# A minibinder against a HicB family protein

The target was a HicB family protein from Aurantiacibacter.

Target sequence: MSETGRAFYCGIVEQGEDGFYISFPDLPGCVAAADDMQALAASAEAVLKLHLSGMLEDGESLPAPSDPLAIEADPDVAEVARLMVGADVTQSKVRVNVMFDRALLAAIDAASANRSRFLADAAREKLAGVA

Starting binder: ELYFQFRDGGKPVASVVISPGLSAKQIAKAFEKALKGQKLSPELEEAFKKVFQFLEKHLDSGKLTKEEFEELADILEKIEKSQ

Predicted starting complex, target first:
């Protein structure tokens, strides 16, 4: 089984009045907006991952990425850049085996519909406190 | 950041990420771009009507306040959960 995989899609960057937008011709409806290019790049990765993850959850195949050199410019769009944005499109989670007190695990199951999510959230909270 | 995804029959139709510090005008443009060229079901059209009504109230105010940004997030969350 593959633990990782990256897909790169061309994002078209448009400059607006006082900010930037990125959209993906291969992924209609996938858009991010930010007030500077550094923030836009981070938001582009986030929206790409969000969109692709949703497609995979729906059981869809991901579209083949277009060649950025072949994507036609839209004269009605104030394009200022093209970015090849990557997202990890495979499951990044790792299966682990752990030993738990039986009563504790029962309490977790009673408090949560999803044991794995509960544990991951608790671990993130604990890690935030270690700093 | 504000994360939003709307699905039609399970398939993502719009996925939008908005950084904090944007105006209602900029946010509205982001959603318009996400919907451009999409065939919208009546349910999807009604859902986004609420988003644009909220944004119209704030078109002249500059950056959304933290409270306004959170109110938008609440509207979007309700749309996501109604699917």
């Amino acid at each position: 089984m593959s633990e990782t995989g990256r897909a790169f899609y061309c994002g078209i960057v448009e400059q607006g009045e006082d900010g930037f937008y990125i959209s993906f011709p291969d992924l209609p409806g996938c858009v991010a907006a930010a007030d500077d290019m550094q923030a836009l790049a981070a938001s582009a990765e986030a929206v790409l991952k969000l969109h692709l993850s949703g497609m995979l959850e729906d059981g869809e195949s991901l579209p083949a990425p277009s060649d950025p050199l072949a994507i036609e410019a839209d004269p009605d769009v104030a394009e200022v850049a093209r970015l090849m944005v990557g997202a990890d499109v495979t499951q990044s989670k790792v299966r682990v085996n752990v030993m738990f007190d039986r009563a504790l695990l029962a309490a977790i199951d009673a408090a949560s519909a999803n044991r794995s999510r509960f544990l991951a959230d608790a671990a993130r909270e604990k890690l935030a406190g270690v700093a | 950041e504000l994360y939003f995804q709307f699905r039609d029959g399970g398939k993502p139709v719009a996925s939008v990420v908005i950084s904090p510090g944007l105006s209602a005008k900029q946010i509205a443009k982001a959603f318009e771009k996400a919907l451009k060229g999409q065939k919208l079901s009546p349910e999807l059209e009604e859902a986004f009507k609420k988003v644009f009504q909220f944004l119209e109230k704030h078109l002249d105010s500059g950056k959304l306040t933290k409270e306004e940004f959170e109110e938008l997030a609440d509207i979007l969350e309700k749309i996501e959960k109604s699917q």

All structures and effects described here were predicted by computation, and none was tested in an experiment.

## The binder's second strand and following loop

Step 1 changed Ser15 to Asp and Ile18 to Leu. Bearing these substitutions, the binder was predicted to bind less strongly than the reference, the best design so far, which was then the starting binder. Asp15 kept serine's backbone pairing with target Gly29 and Val31 and its hydrogen bond to target His51, but put a charge against target Leu50, possibly a poor match. Position 18 only grazed the target with either residue.

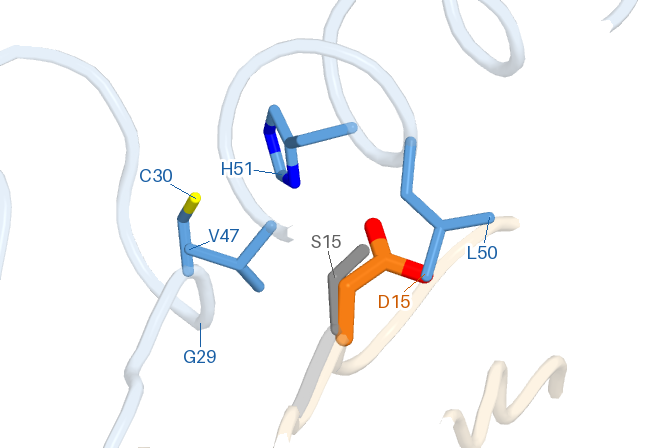
Ser15 to Asp near target Gly29, Leu50 and His51, with the old side chain gray, the new one orange and target residues blue. Only one of the repeated predictions is pictured each time, with dashes for its possible hydrogen bonds; the description keeps to bonds found in a majority of the models.

Step 2 changed Ser15 to Ala and Leu22 to Arg. What this pair did to predicted binding was weaken it greatly. Ala15 had no hydroxyl to bond with target His51. Arg22 formed a salt bridge with target Asp35, but gave up leucine's packing against that residue and target Ala33. Either loss could have mattered, and neither change was kept.

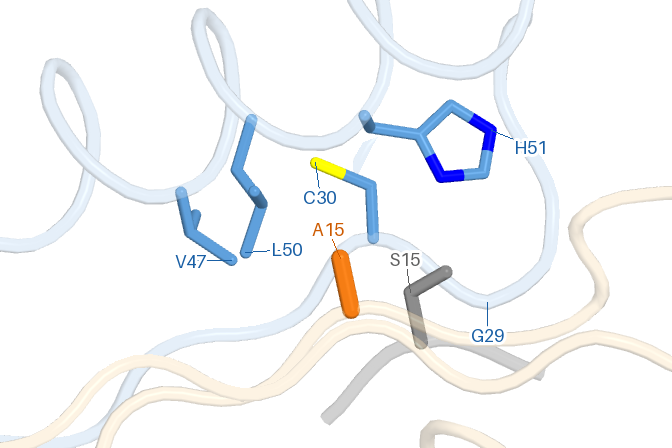
Ser15 to Ala near target Gly29, Leu50 and His51.

## The binder's first helix

Step 3 changed Lys25 to Arg and Lys29 to Leu. With these in place, the target was engaged about as well as by the reference in the prediction. Salt bridges to target Glu17 and Glu14 disappeared, while Leu29 still rested on target Tyr21, suggesting that those charge pairs contributed little. The reference stayed.

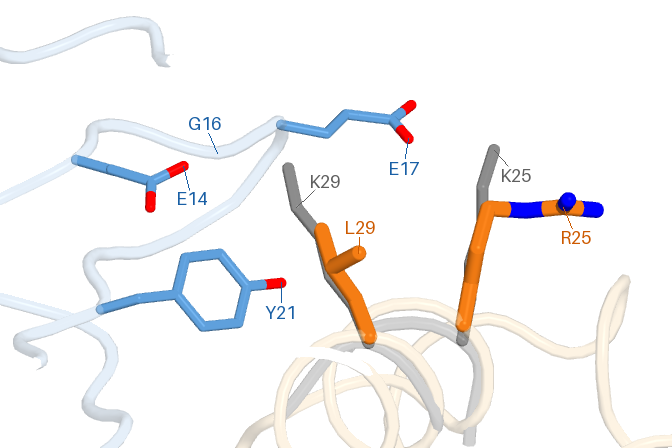
Lys25 to Arg and Lys29 to Leu near target Glu14, Glu17 and Tyr21.

Step 4 changed Ala14 to Val and Gln26 to Met. Bearing both, the binder was predicted to bind more strongly, and it became the reference. Gln26 had touched target Asp18 and hydrogen-bonded to its backbone. Met26 gave up that bond but lay along target Asp18, Gly19, Phe20 and Tyr21, keeping its backbone bond to Tyr21. A flexible nonpolar chain plausibly suited this surface, though Val14, which only brushed target Gly29, may also have helped.

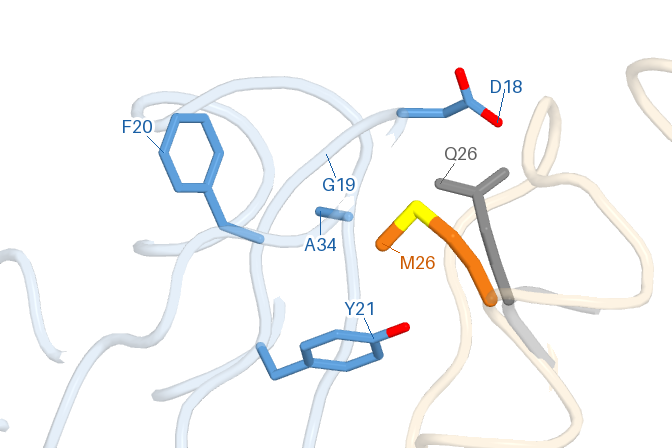
Gln26 to Met near target Asp18, Gly19, Phe20 and Tyr21.

Step 5 changed Ala30 to Met and Glu56 to Asp. Their effect on modelled binding was to leave it about as it was, and neither was retained. Met30 exchanged alanine's contact with target Tyr21 for target Val31 and Ala32, while binder Val17 lost its backbone pairing, so gains and losses may have cancelled. Position 56 had no lasting target contact.

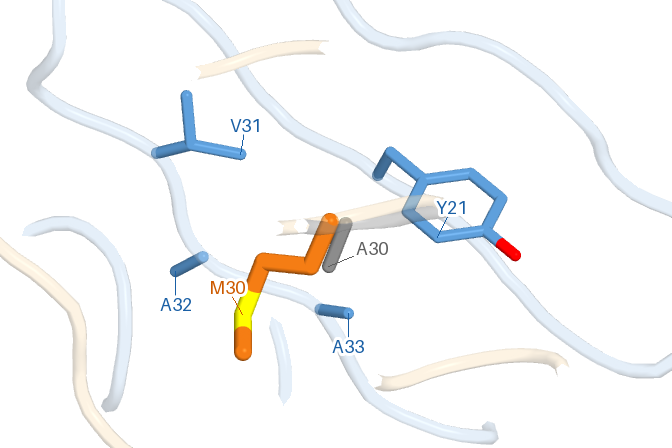
Ala30 to Met near target Tyr21, Val31 and Ala32.

## The binder's strands and nearby helix positions

Step 6 changed Tyr3 to Phe and Ala34 to Gly. With these in place, predicted engagement roughly matched the reference, which stayed. Phe3, on the first strand, covered target Ala46 and Leu50 as tyrosine had, so the hydroxyl seemed dispensable. Gly34, in the helix, largely lost alanine's contact with target Gly29 and Val31 at no evident cost.

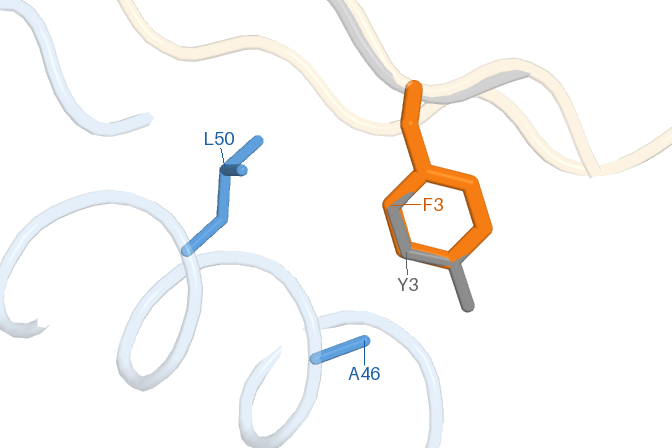
Tyr3 to Phe near target Ala46 and Leu50.

Step 7 changed Arg7 to Asp and returned Val14 to Ala. So substituted, the binder was expected to bind less strongly, and both changes were dropped. Arg7 had lain against target Gly54 and formed a salt bridge with target Glu57. The short, negative Asp7 did neither and may have been repelled by that acidic patch. Losing Val14 could also have contributed.

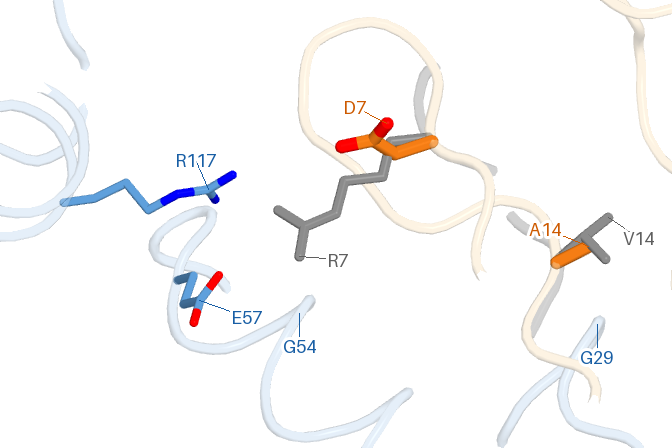
Arg7 to Asp and Val14 to Ala near target Gly29, Gly54 and Glu57.

Step 8 changed Val13 to Leu and Val17 to Trp. What they did to computed binding was weaken it, so the reference stood. Trp17 kept valine's backbone pairing with target Val31 and Ala33 and its contacts with target Ser43, Ala46 and Val47, and also reached target Leu50. However, binder Glu1, Tyr3 and Ser15 lost contacts on that same target helix, suggesting that the large ring crowded its neighbours. Position 13 remained marginal to the interface.

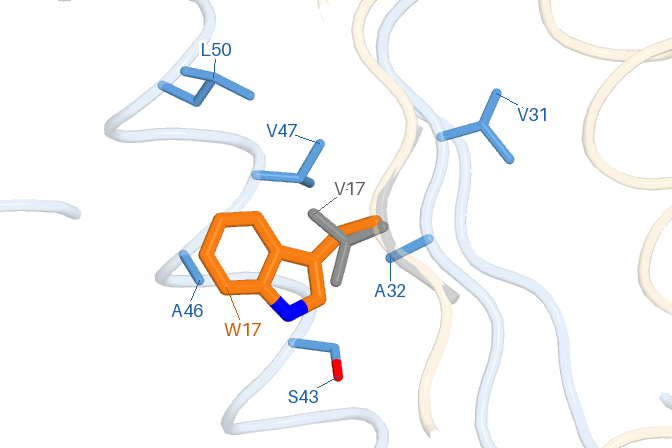
Val17 to Trp near target Ser43, Ala46, Val47 and Leu50.

Step 9 changed Val17 to Thr and Lys33 to Phe. With this pair, the target was predicted to be engaged far worse than by the reference. Thr17 lost the backbone bond to target Ala33 and the contacts with target Ser43 and Ala46. Threonine resembles valine in shape, but its hydroxyl probably suited this largely nonpolar site poorly. Phe33 traded a salt bridge with target Glu14 for simple contact, and its share of the loss was unresolved.

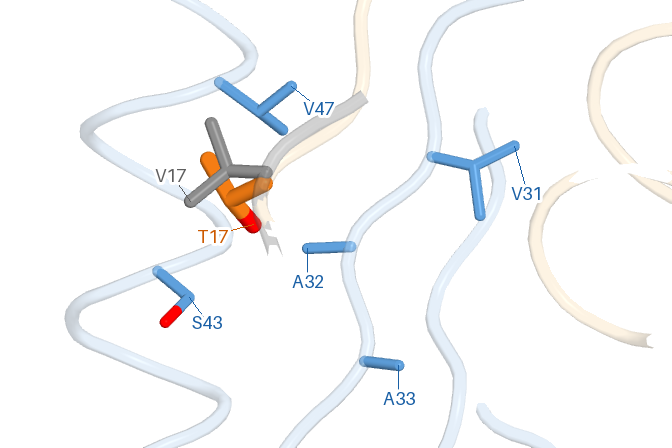
Val17 to Thr near target Val31, Ala33, Ser43 and Val47, with the old binder laid onto the new pose.

## The binder's loop and helix face

Step 10 changed Leu22 to Trp and Ala34 to Val. Bearing these, the binder was predicted to bind much less strongly, and they were discarded. Leu22 had spanned target Ala33, Ala34 and Asp35, whereas Trp22 met only target Ala33, to which binder Val17 and Ser19 lost their backbone bonds. The ring may have pried the strands apart, although binder Val34 also added bulk against target Gly29 and Val31.

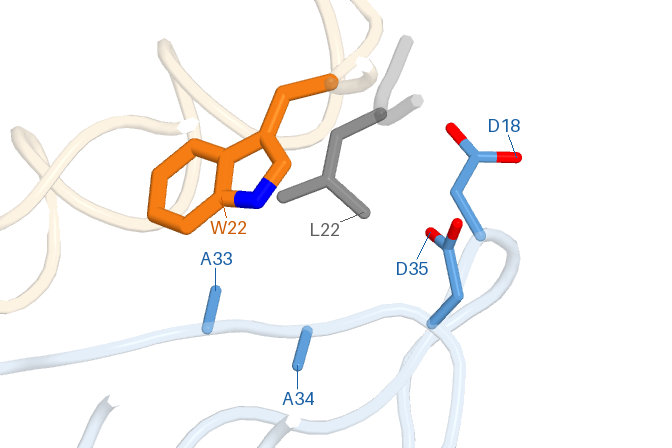
Leu22 to Trp near target Ala33, Ala34 and Asp35.

Step 11 changed Lys29 to Met and Ala30 to Phe. Their effect on predicted binding was to weaken it sharply, leaving the reference in place. Met29 lost the salt bridge to target Glu14 and most contact with target Tyr21, though losing that bridge had been tolerated in step 3. Phe30 extended from target Tyr21 onto Val31, Ala32 and Ala33. Its rigid ring may have wedged the helix out of position where flexible methionine could adapt.

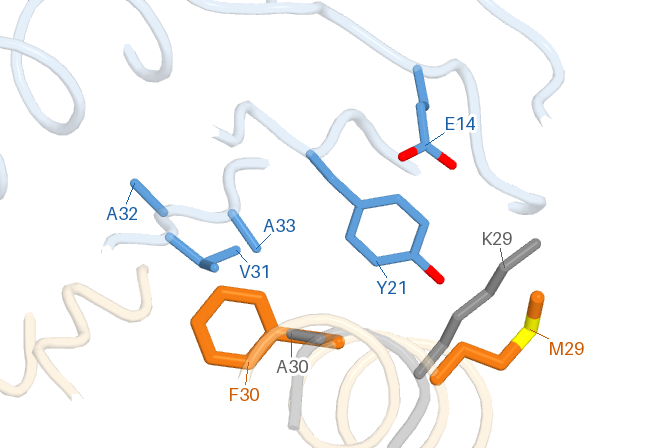
Lys29 to Met and Ala30 to Phe near target Glu14, Tyr21, Val31 and Ala33.

## Along the binder's second strand and first helix

Step 12 changed Pro12 to Val and Pro20 to Glu. With both present, modelled engagement was about equal to that of the reference, which was retained. Val12 sat on target His51, Gly54 and Met55 just as proline had, so either compact nonpolar residue appeared to serve. Glu20, in the loop, lost only a glancing contact with target Asp35.

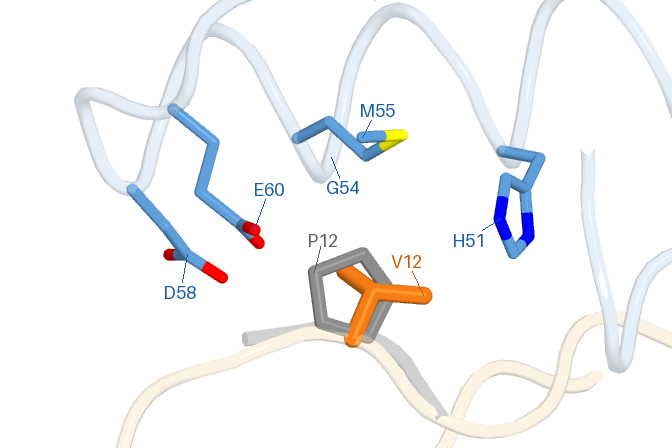
Pro12 to Val near target His51, Gly54 and Met55.

Step 13 changed Val13 to Ala and Val16 to Ile. Bearing these substitutions, the binder had essentially unchanged predicted strength, and neither was carried forward. Position 13 still only skimmed target Pro28 and Gly29, and Ile16 added a faint contact with target Leu50 to those with Val31 and Val47. Such peripheral roles probably explained the tolerance.

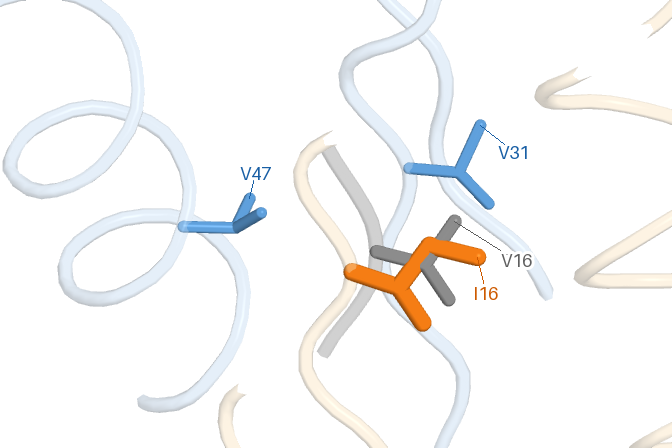
Val16 to Ile near target Val31 and Val47.

Step 14 changed Phe4 to Trp and Lys11 to Ile. What this did to predicted binding was weaken it, so both were dropped. Trp4 hardly met target Leu50, like phenylalanine, and Ile11 still touched target Glu60. The contacts offered little explanation, though removing a positive charge beside glutamate may have been unfavorable.

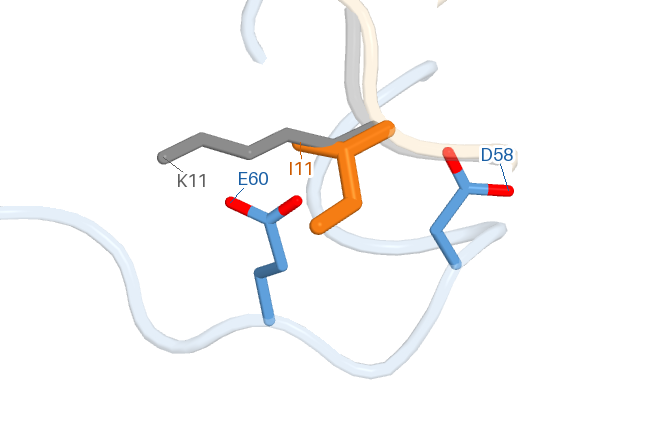
Lys11 to Ile near target Asp58 and Glu60.

Step 15 changed Glu1 to Ser and Lys33 to Ile. With these in place, the target was predicted to be engaged better, and this design became the reference. Ser1 lost the hydrogen bond to target Ser43. Ile33 lost the salt bridge to target Glu14 but stayed against target Tyr21 and Val31. No new contact explained the gain. A branched nonpolar residue may have suited that patch, although the two changes were not separated.

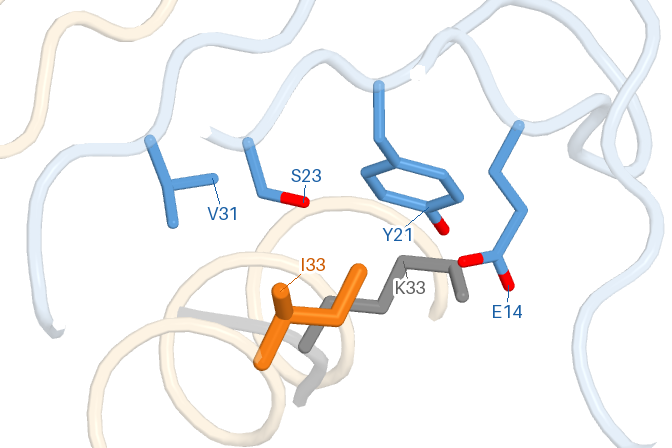
Lys33 to Ile near target Glu14, Tyr21 and Val31.

Step 16 changed Ser15 to Tyr and Lys29 to Asp. Bearing them, the binder was predicted to bind far less strongly, and they were not kept. Tyr15 lost the hydrogen bond to target His51, and binder Gln5, Lys11 and Pro12 lost contacts nearby, consistent with crowding. Asp29 hydrogen-bonded to target Tyr21 but replaced the salt bridge to target Glu14 with a like charge.

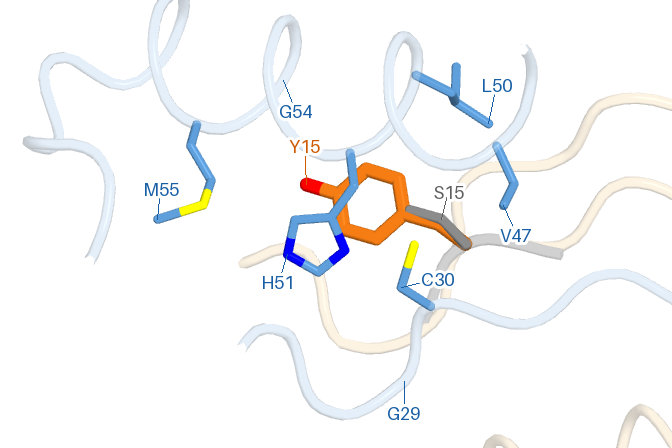
Ser15 to Tyr near target Leu50, His51 and Gly54.

## What the target favors

The best design came from step 15. It carried Ser1, Val14, Met26 and Ile33, and was predicted to bind far better than the starting binder.

Final binder: SLYFQFRDGGKPVVSVVISPGLSAKMIAKAFEIALKGQKLSPELEEAFKKVFQFLEKHLDSGKLTKEEFEELADILEKIEKSQ

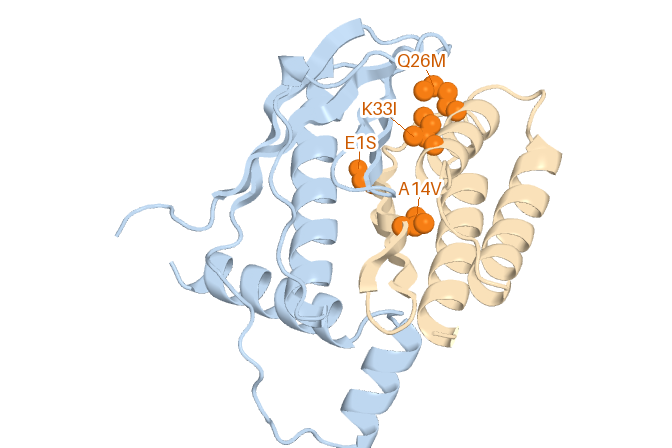
The final complex, with the target pale blue, the binder pale orange and side chains differing from the start as orange spheres.

The predictions favored a binder strand paired with target Gly29, Val31 and Ala33 through the backbones of Ser15, Val17 and Ser19. Binder position 15 appeared to need a small, neutral hydrogen-bonding group for target His51, position 17 a compact nonpolar side chain, and position 22 leucine. On the binder's helix, the favored designs placed nonpolar Met26 and Ile33 around target Tyr21. On its strands, they kept an aromatic ring at 3, a compact residue at 12, and positive Arg7 and Lys11 facing target Glu57 and Glu60.

The predictions argued against large rings at binder positions 15, 17, 22 and 30, polarity at 17, and acidic residues at 7, 15 and 29. Because changes came in pairs, these assignments remained inferences, but a close fit seemed to matter more than added bulk or the helix's salt bridges.